Researcher: What is the target, and where is its site?

Modeller: It is ribosome-binding factor A from Buchnera aphidicola subsp. Baizongia pistaciae. The binder, a nanobody, faces a mostly helical surface with adjoining loop residues. Every structure and binding effect here is computed rather than measured.

Researcher: The target sequence is MQKLNRSFKISNEIKKKISWIICYQLCDPRLFNILISVSSVNLSRDFSYAKIYVSILNNKNISFKEILTILQNSSKHIRYLLAKGIFLRIIPTLHFCHDSSYVNGTKITNLINNVLYNK

The starting nanobody, numbered sequentially along its chain, is QVQLQESGGGLVQTGGSLRLSCKASGRTSGIFLEAWSRQAPGKQREFVASIDLDYGYTYYSGSVKGRFTVSRDNAKETVYLQMNDLKPEDSAVYYCAAKDPSLPPLRGGEFHYWGRGTQVTVSS

Folding the sequences together gives this model.
Amino acid sequence: MQKLNRSFKISNEIKKKISWIICYQLCDPRLFNILISVSSVNLSRDFSYAKIYVSILNNKNISFKEILTILQNSSKHIRYLLAKGIFLRIIPTLHFCHDSSYVNGTKITNLINNVLYNK
Amino acid sequence: QVQLQESGGGLVQTGGSLRLSCKASGRTSGIFLEAWSRQAPGKQREFVASIDLDYGYTYYSGSVKGRFTVSRDNAKETVYLQMNDLKPEDSAVYYCAAKDPSLPPLRGGEFHYWGRGTQVTVSS
Repeated sequence: MQKLNRSFKISNEIKKKISWIICYQLCDPRLFNILISVSSVNLSRDFSYAKIYVSILNNKNISFKEILTILQNSSKHIRYLLAKGIFLRIIPTLHFCHDSSYVNGTKITNLINNVLYNK
Repeated sequence: QVQLQESGGGLVQTGGSLRLSCKASGRTSGIFLEAWSRQAPGKQREFVASIDLDYGYTYYSGSVKGRFTVSRDNAKETVYLQMNDLKPEDSAVYYCAAKDPSLPPLRGGEFHYWGRGTQVTVSS
């Protein structure tokens, strides 16, 4: 019970810090106009590894796969920034994954809006 | 308030070099990202380079990578842009910019403080 509660608290803190880092601290010009959201963090049992699930709201001419590649190539820099903002005995290595639930939700919202606003 | 002042601009021949400086003054504690942008007449401002003041990680636009180097002297609270192998298309007003974590956060490419700019002109 206590390990599960601590793991949830740590995952939530990592989620908040990674969201902050991606949005406000990375200065990669390929990402300047891309809205990236961290939806969840799956932390391994030994806290050495974290899957960071992201969704993208407003991509233009850049594919989601390309954005994930940019994030993954920056993962050591992001991990360094995470280590400065969080006190943990172990700072996990990071793997960035797509959260397809948000994309599906946006698709459903667009279908609803088309029905409501196409008169 | 933080004030940023660029210096080191001027006229240089193609293939030449210049070193720009950006000195920060005022309440500078907590400033953590400094960047260079440039704007040629009739064009949009474009990102040139940035340096993370804590980690020292640097970013460069594709047009300047390999020719320009951003660096910092912490003792003088100064960020430098070393510009080598200059080309006529590098002619622009160069601005330095900074983020302040004590102010409302800004997305990548947006900055709280901007300098007044320094002119760089590269002749053929």

What does Glu34Met + Thr58Ala + Pro101Gln do?

Modeller: These sit in CDR1, CDR2 and CDR3 respectively, none in steady contact with the target. Predicted affinity rises sharply, and this design becomes the template for further substitutions. The new residues make no steady contact either, but binder Ser50 gains a hydrogen bond to the backbone of target Cys27. The effect may be indirect, through loop shape, and no single substitution can be credited.

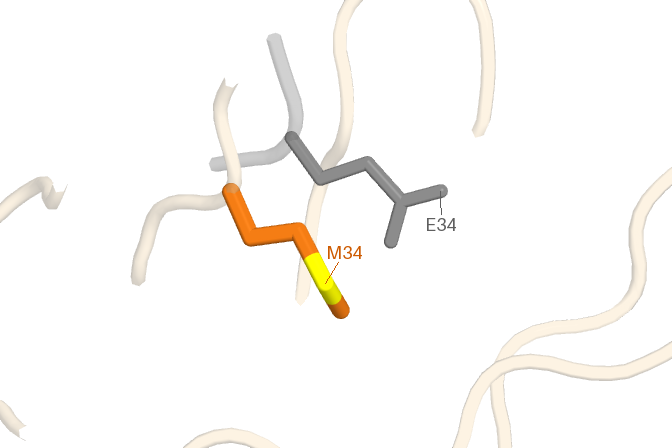
Glu34Met, with the old side chain gray and the new orange; target residues, blue in close-ups, are too distant to appear. Here and below, any dashes link polar atoms that lie close in one sampled model; the text goes by what most predictions agree on, which may be fewer bonds.

Researcher: What about Asp52Gly + Phe111Tyr?

Modeller: In CDR2, Asp52 hydrogen-bonds to and rests against target His77, while Phe111 in CDR3 lies against target Cys27. Predicted affinity falls steeply. Gly52 loses the histidine, and Tyr111 only grazes target Phe32. Binder Tyr59 picks up target Pro29, but binder Phe47 loses its packing on Cys27 and Ser50 its hydrogen bond there. Loosening both the His77 and Cys27 contacts probably explains the drop.

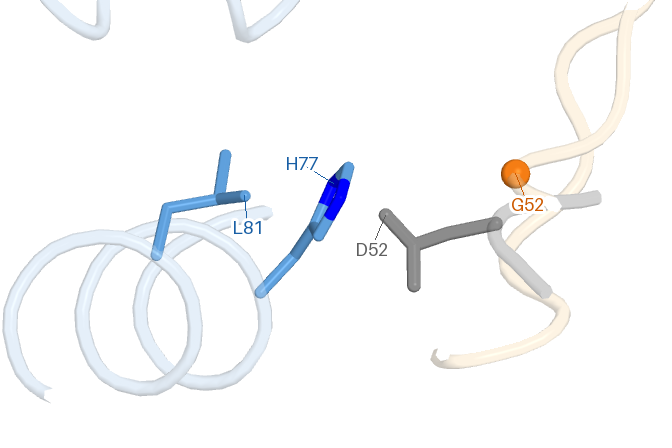
Asp52Gly with target His77 and Leu81.

Researcher: And Asp52Ser + Tyr55Arg + Tyr57Asn?

Modeller: All three original CDR2 residues touch target His77, and Tyr55 also meets target Tyr80. There is a large fall in predicted affinity. No reliable pose emerges, so new contacts are unknown, but the changes may dismantle the cradle around the histidine.

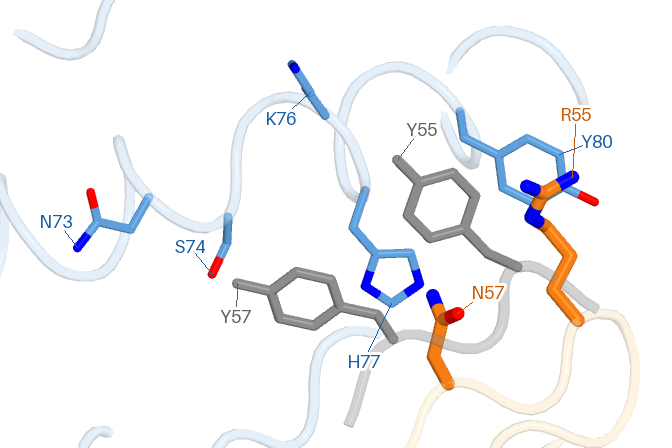
Tyr57Asn and Tyr55Arg with target Lys76, His77 and Tyr80.

Researcher: How does Ser50Ile + Tyr59Arg + Lys99Met fare?

Modeller: In CDR2, Ser50 bonds to the target's Cys27 backbone, and Tyr59 spans target Cys27, Asp28 and His77, hydrogen-bonding to the last. Lys99 in CDR3 brushes target Tyr24. Predicted affinity falls far, and the binder's placement is uncertain. Isoleucine lacks serine's hydroxyl and arginine lacks tyrosine's ring, either of which could matter.

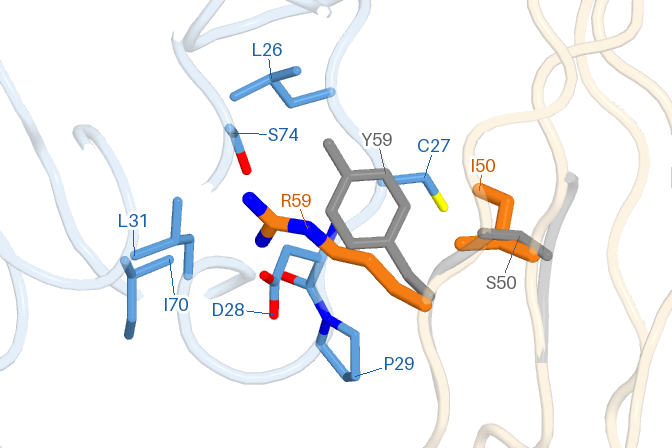
Tyr59Arg and Ser50Ile, overlaid on the template's pose, with target Cys27, Asp28 and Ser74.

Researcher: And Ser50Ile + Asp54Leu + Tyr59Arg?

Modeller: This repeats two of those substitutions and replaces CDR2's Asp54, which forms a salt bridge with target Lys84 and both touches and hydrogen-bonds to target Tyr80. Again predicted affinity falls heavily, without a dependable pose. The shared pair is a plausible cause, though losing the acid may contribute.

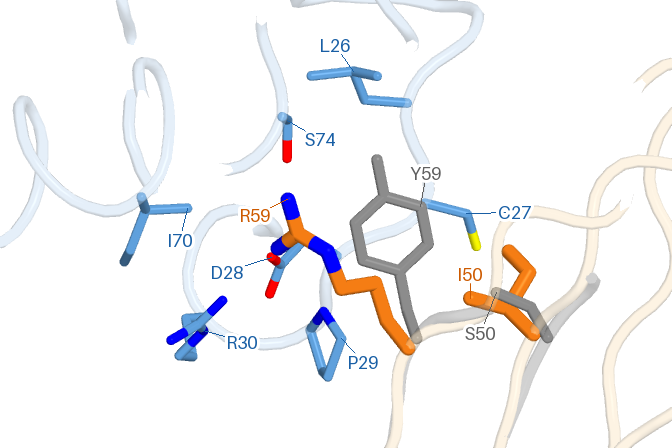
Tyr59Arg and Ser50Ile, overlaid on the template's pose, with target Cys27, Asp28 and Arg30.

Researcher: What happens with Asp52Gln + Tyr55Leu + Leu106Ile?

Modeller: Binder Asp52 and Tyr55 contact target His77, Tyr55 also reaches Tyr80, and CDR3's Leu106 skims target Cys23 and Tyr24. Predicted affinity falls greatly, leaving no trustworthy pose. Every design replacing Asp52 has suffered, suggesting that a short carboxylate suits His77, although none changes it alone.

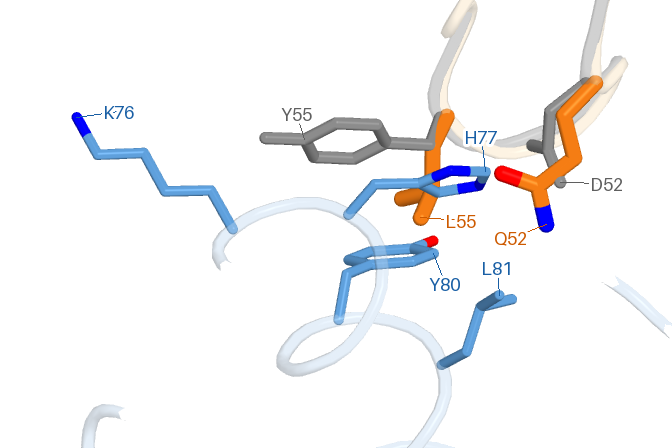
Tyr55Leu and Asp52Gln, overlaid on the template's pose, with target His77 and Tyr80.

Researcher: What about Phe32Met + Leu33Ile + Gly56Asp?

Modeller: In CDR1, binder Phe32 leans on target Gln25 and Leu33 on target Cys27. Gly56 in CDR2 has no steady partner. Predicted affinity rises, making this the template. Ile33 covers both Gln25 and Cys27, Met32 just reaches target Lys84, and Asp56 has no steady contact. Binder Tyr55 adds packing on target Lys76, and Tyr59 a hydrogen bond to target Ser74. Isoleucine's branching may fit this patch better, but its contribution is not isolated.

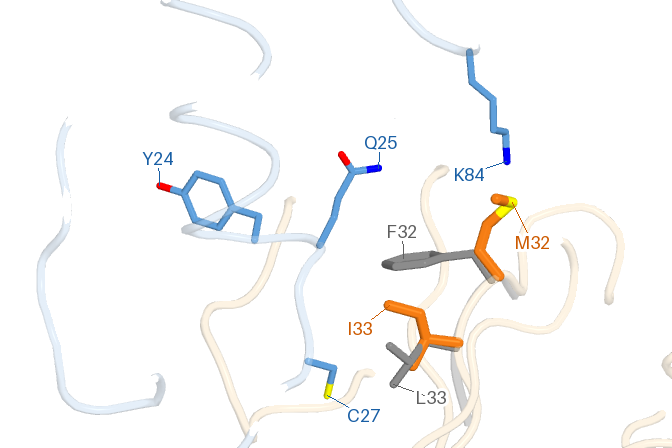
Leu33Ile and Phe32Met with target Gln25, Cys27 and Lys84.

Researcher: And Tyr59Thr + Pro105Ile + Gly108Arg?

Modeller: Binder Tyr59 now lies across target Leu26, Cys27, Asp28 and His77, bonding to Ser74 and His77. In CDR3, Pro105 sits against target Trp20 and Tyr24, and Gly108 lightly meets target Cys23, Cys27 and Phe32. Predicted affinity falls sharply, with the pose unresolved. Threonine is probably too short to replace the tyrosine, and arginine may crowd the glycine's space.

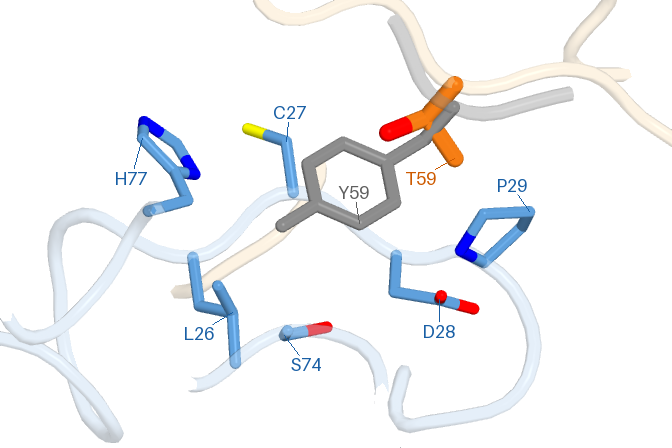
Tyr59Thr with target Cys27, Asp28, Ser74 and His77.

Researcher: What does Tyr55Gly + Tyr59Asn give?

Modeller: It removes that same bridging ring, plus the one against target Lys76, His77 and Tyr80. The fall in predicted affinity is large, and no pose is convincing. Asparagine presumably cannot span loop and helix as Tyr59 does, while glycine may loosen CDR2.

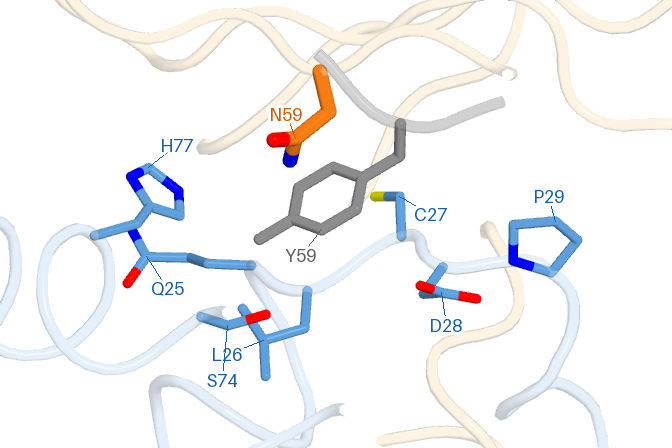
Tyr59Asn with target Cys27, Asp28, Ser74 and His77.

Researcher: And Gly30Ser alone?

Modeller: This CDR1 glycine has no steady target contact. Predicted affinity rises, and the template takes on the serine. It has no steady partner either, so the contacts do not explain the gain.

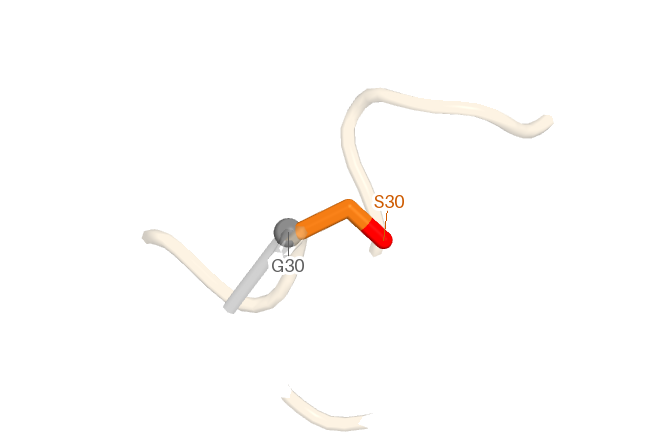
Gly30Ser, with no target residue near enough to draw.

Researcher: How about Leu106His + Phe111Val?

Modeller: In CDR3, Leu106 grazes target Tyr24 and Phe111 rests on target Cys27. Predicted affinity falls a long way, with no reliable placement. Valine may leave a gap where the ring sat, or the more polar histidine may unsettle the loop.

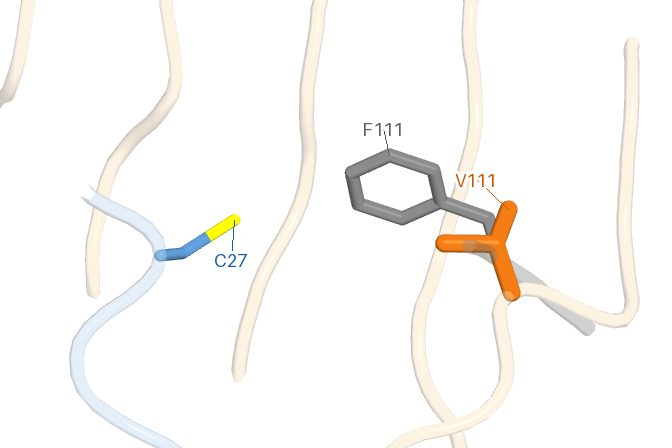
Phe111Val, overlaid on the template's pose, with target Cys27.

Researcher: What does Asp54Tyr do by itself?

Modeller: Binder Asp54 still pairs with target Lys84 and bonds to target Tyr80. Predicted affinity falls steeply, and the pose becomes uncertain. Here one substitution is responsible, probably because it both removes the charge and puts a bulky ring in a small residue's place.

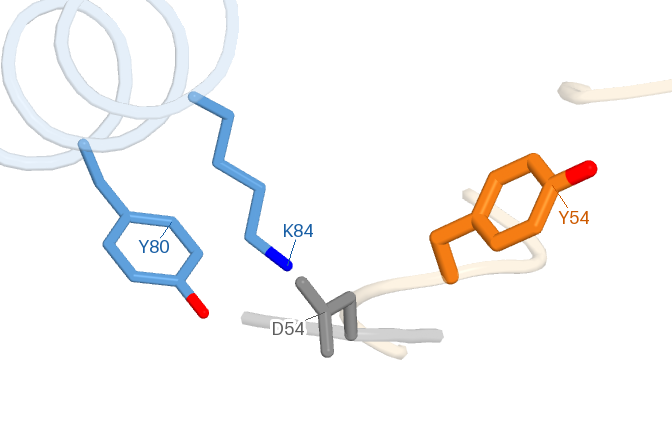
Asp54Tyr with target Tyr80 and Lys84.

Researcher: And Met32Asp + Asp54Met + Arg107Val?

Modeller: Binder Met32 has no steady contact, Asp54 has the partners just described, and CDR3's Arg107 lies against target Cys23. A large fall in predicted affinity follows, without a credible pose. Methionine cannot form the salt bridge, and valine may not reach Cys23.

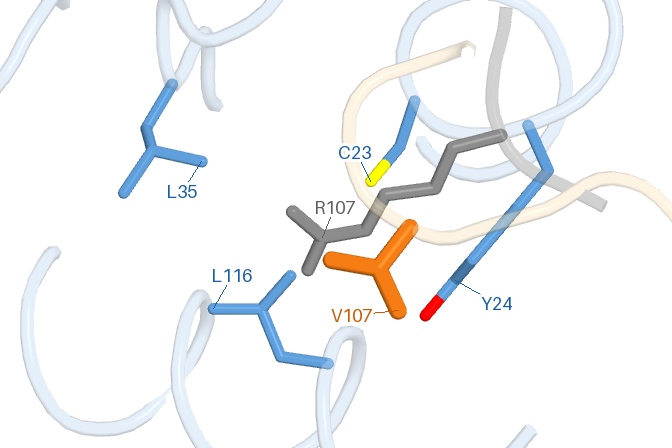
Arg107Val with target Cys23, Tyr24 and Leu35.

Researcher: What about Met32Asp + Tyr55Ala?

Modeller: Binder Met32 lacks a steady partner, while Tyr55 touches target His77 and Tyr80. Predicted affinity rises, and this becomes the template. Ala55 keeps the Tyr80 contact, and Asp32 makes no steady one. Binder Gly108 gains a backbone-to-backbone hydrogen bond with target Cys23, Lys99 settles against target Cys27, and Tyr59 against target Ser74. Binder Ser50 and Tyr59 stop packing against Cys27, as does Asp54 against Tyr80.

The binder may be reseating in a way that favors CDR3. The ring at position 55 appears dispensable here, so earlier losses involving either position may owe more to the accompanying substitutions.

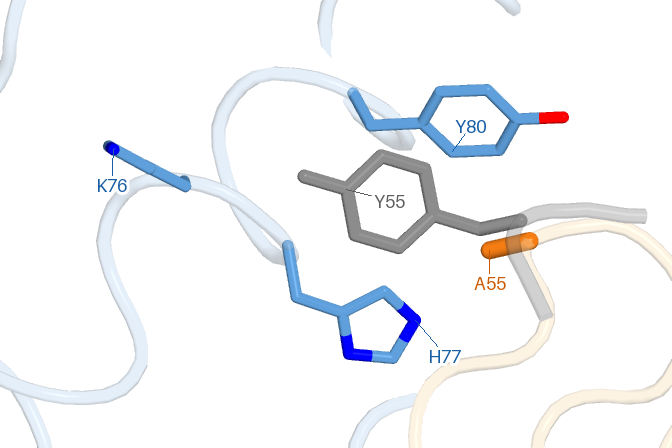
Tyr55Ala with target Lys76, His77 and Tyr80.

Researcher: How does Ile33His + Lys99Met + Gly109Trp fare?

Modeller: Binder Ile33 covers target Gln25 and Cys27. Lys99 also touches Cys27 and bonds to the target's Tyr24 backbone, while CDR3's Gly109 brushes target Phe32. Predicted affinity falls heavily, and the complex has no dependable arrangement. Methionine cannot donate lysine's hydrogen bond, and the two new rings may be hard to accommodate.

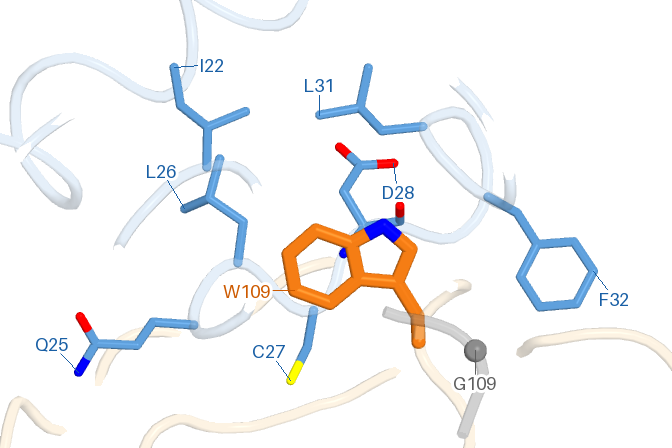
Gly109Trp with target Gln25, Cys27 and Phe32.

Researcher: And Asp54Lys + Pro105Phe + Gly109Asn?

Modeller: Binder Asp54 pairs with target Lys84, Pro105 sits on target Trp20 and Tyr24, and Gly109 skims target Phe32. Predicted affinity falls, though less drastically. Phe105 keeps both aromatic partners and Asn109 rests on Phe32, but Lys54 only grazes target Tyr80. Binder Ser50, Tyr59 and Phe111 regain packing on target Cys27, while Lys99 loses it, and both Lys99 and Gly108 lose their hydrogen bonds. Those losses and the missing salt bridge probably outweigh the added packing, though a pose evidently survives without that bridge.

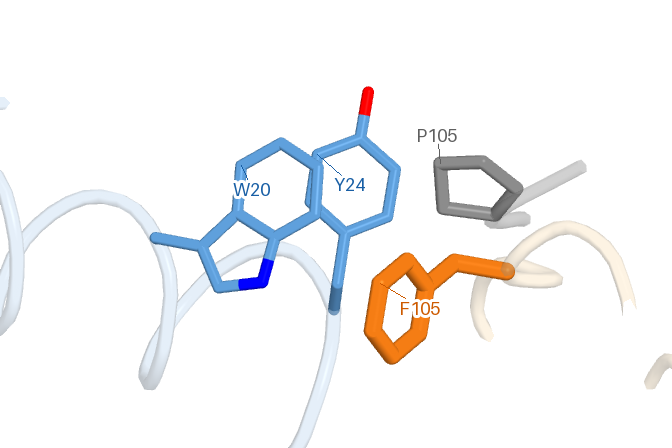
Pro105Phe with target Trp20 and Tyr24.

Researcher: Which design is best overall?

Modeller: The one carrying Gly30Ser + Phe32Asp + Leu33Ile + Glu34Met + Tyr55Ala + Gly56Asp + Thr58Ala + Pro101Gln. Its predicted affinity is far above the starting design's, and its interface is confidently modelled.

Its sequence is QVQLQESGGGLVQTGGSLRLSCKASGRTSSIDIMAWSRQAPGKQREFVASIDLDADYAYYSGSVKGRFTVSRDNAKETVYLQMNDLKPEDSAVYYCAAKDQSLPPLRGGEFHYWGRGTQVTVSS

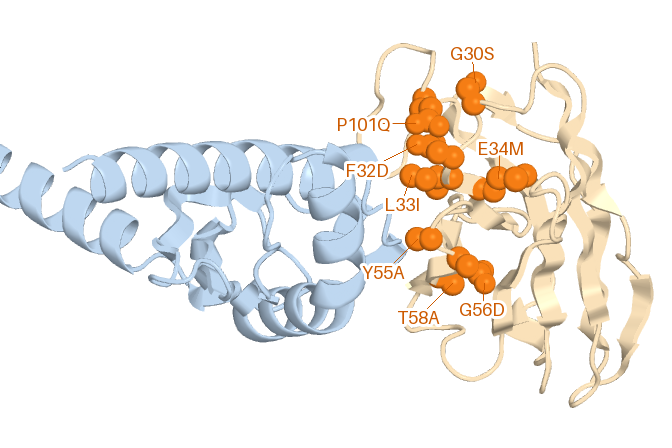
The whole final complex, with the target pale blue, the binder pale orange and side chains that differ from the start as orange spheres.

Researcher: So what does this target want from a binder?

Modeller: In CDR2, the predictions favor short acids at 52 and 54, facing target His77 and Lys84. Binder Tyr57 flanks that histidine, Tyr59 links it to the loop around target Asp28, and a small hydroxyl at 50 bonds to the target's Cys27 backbone. Alanine suffices at binder position 55.

Elsewhere, they favor a branched hydrophobe at 33 against target Gln25 and Cys27, with framework Phe47 and CDR3's Phe111 against target Phe32. Binder Pro105 meets target Trp20 and Tyr24, Arg107 rests on target Cys23, and Lys99 and Gly108 bond to the target's backbone. Positions without steady contacts, such as binder 30, are also worth varying.

The predictions argue against replacing binder Asp52, Asp54 or Tyr59, and against adding bulk at 50, 108 or 109. Most of that evidence comes from combined substitutions, with only Asp54Tyr shown to lower predicted affinity on its own.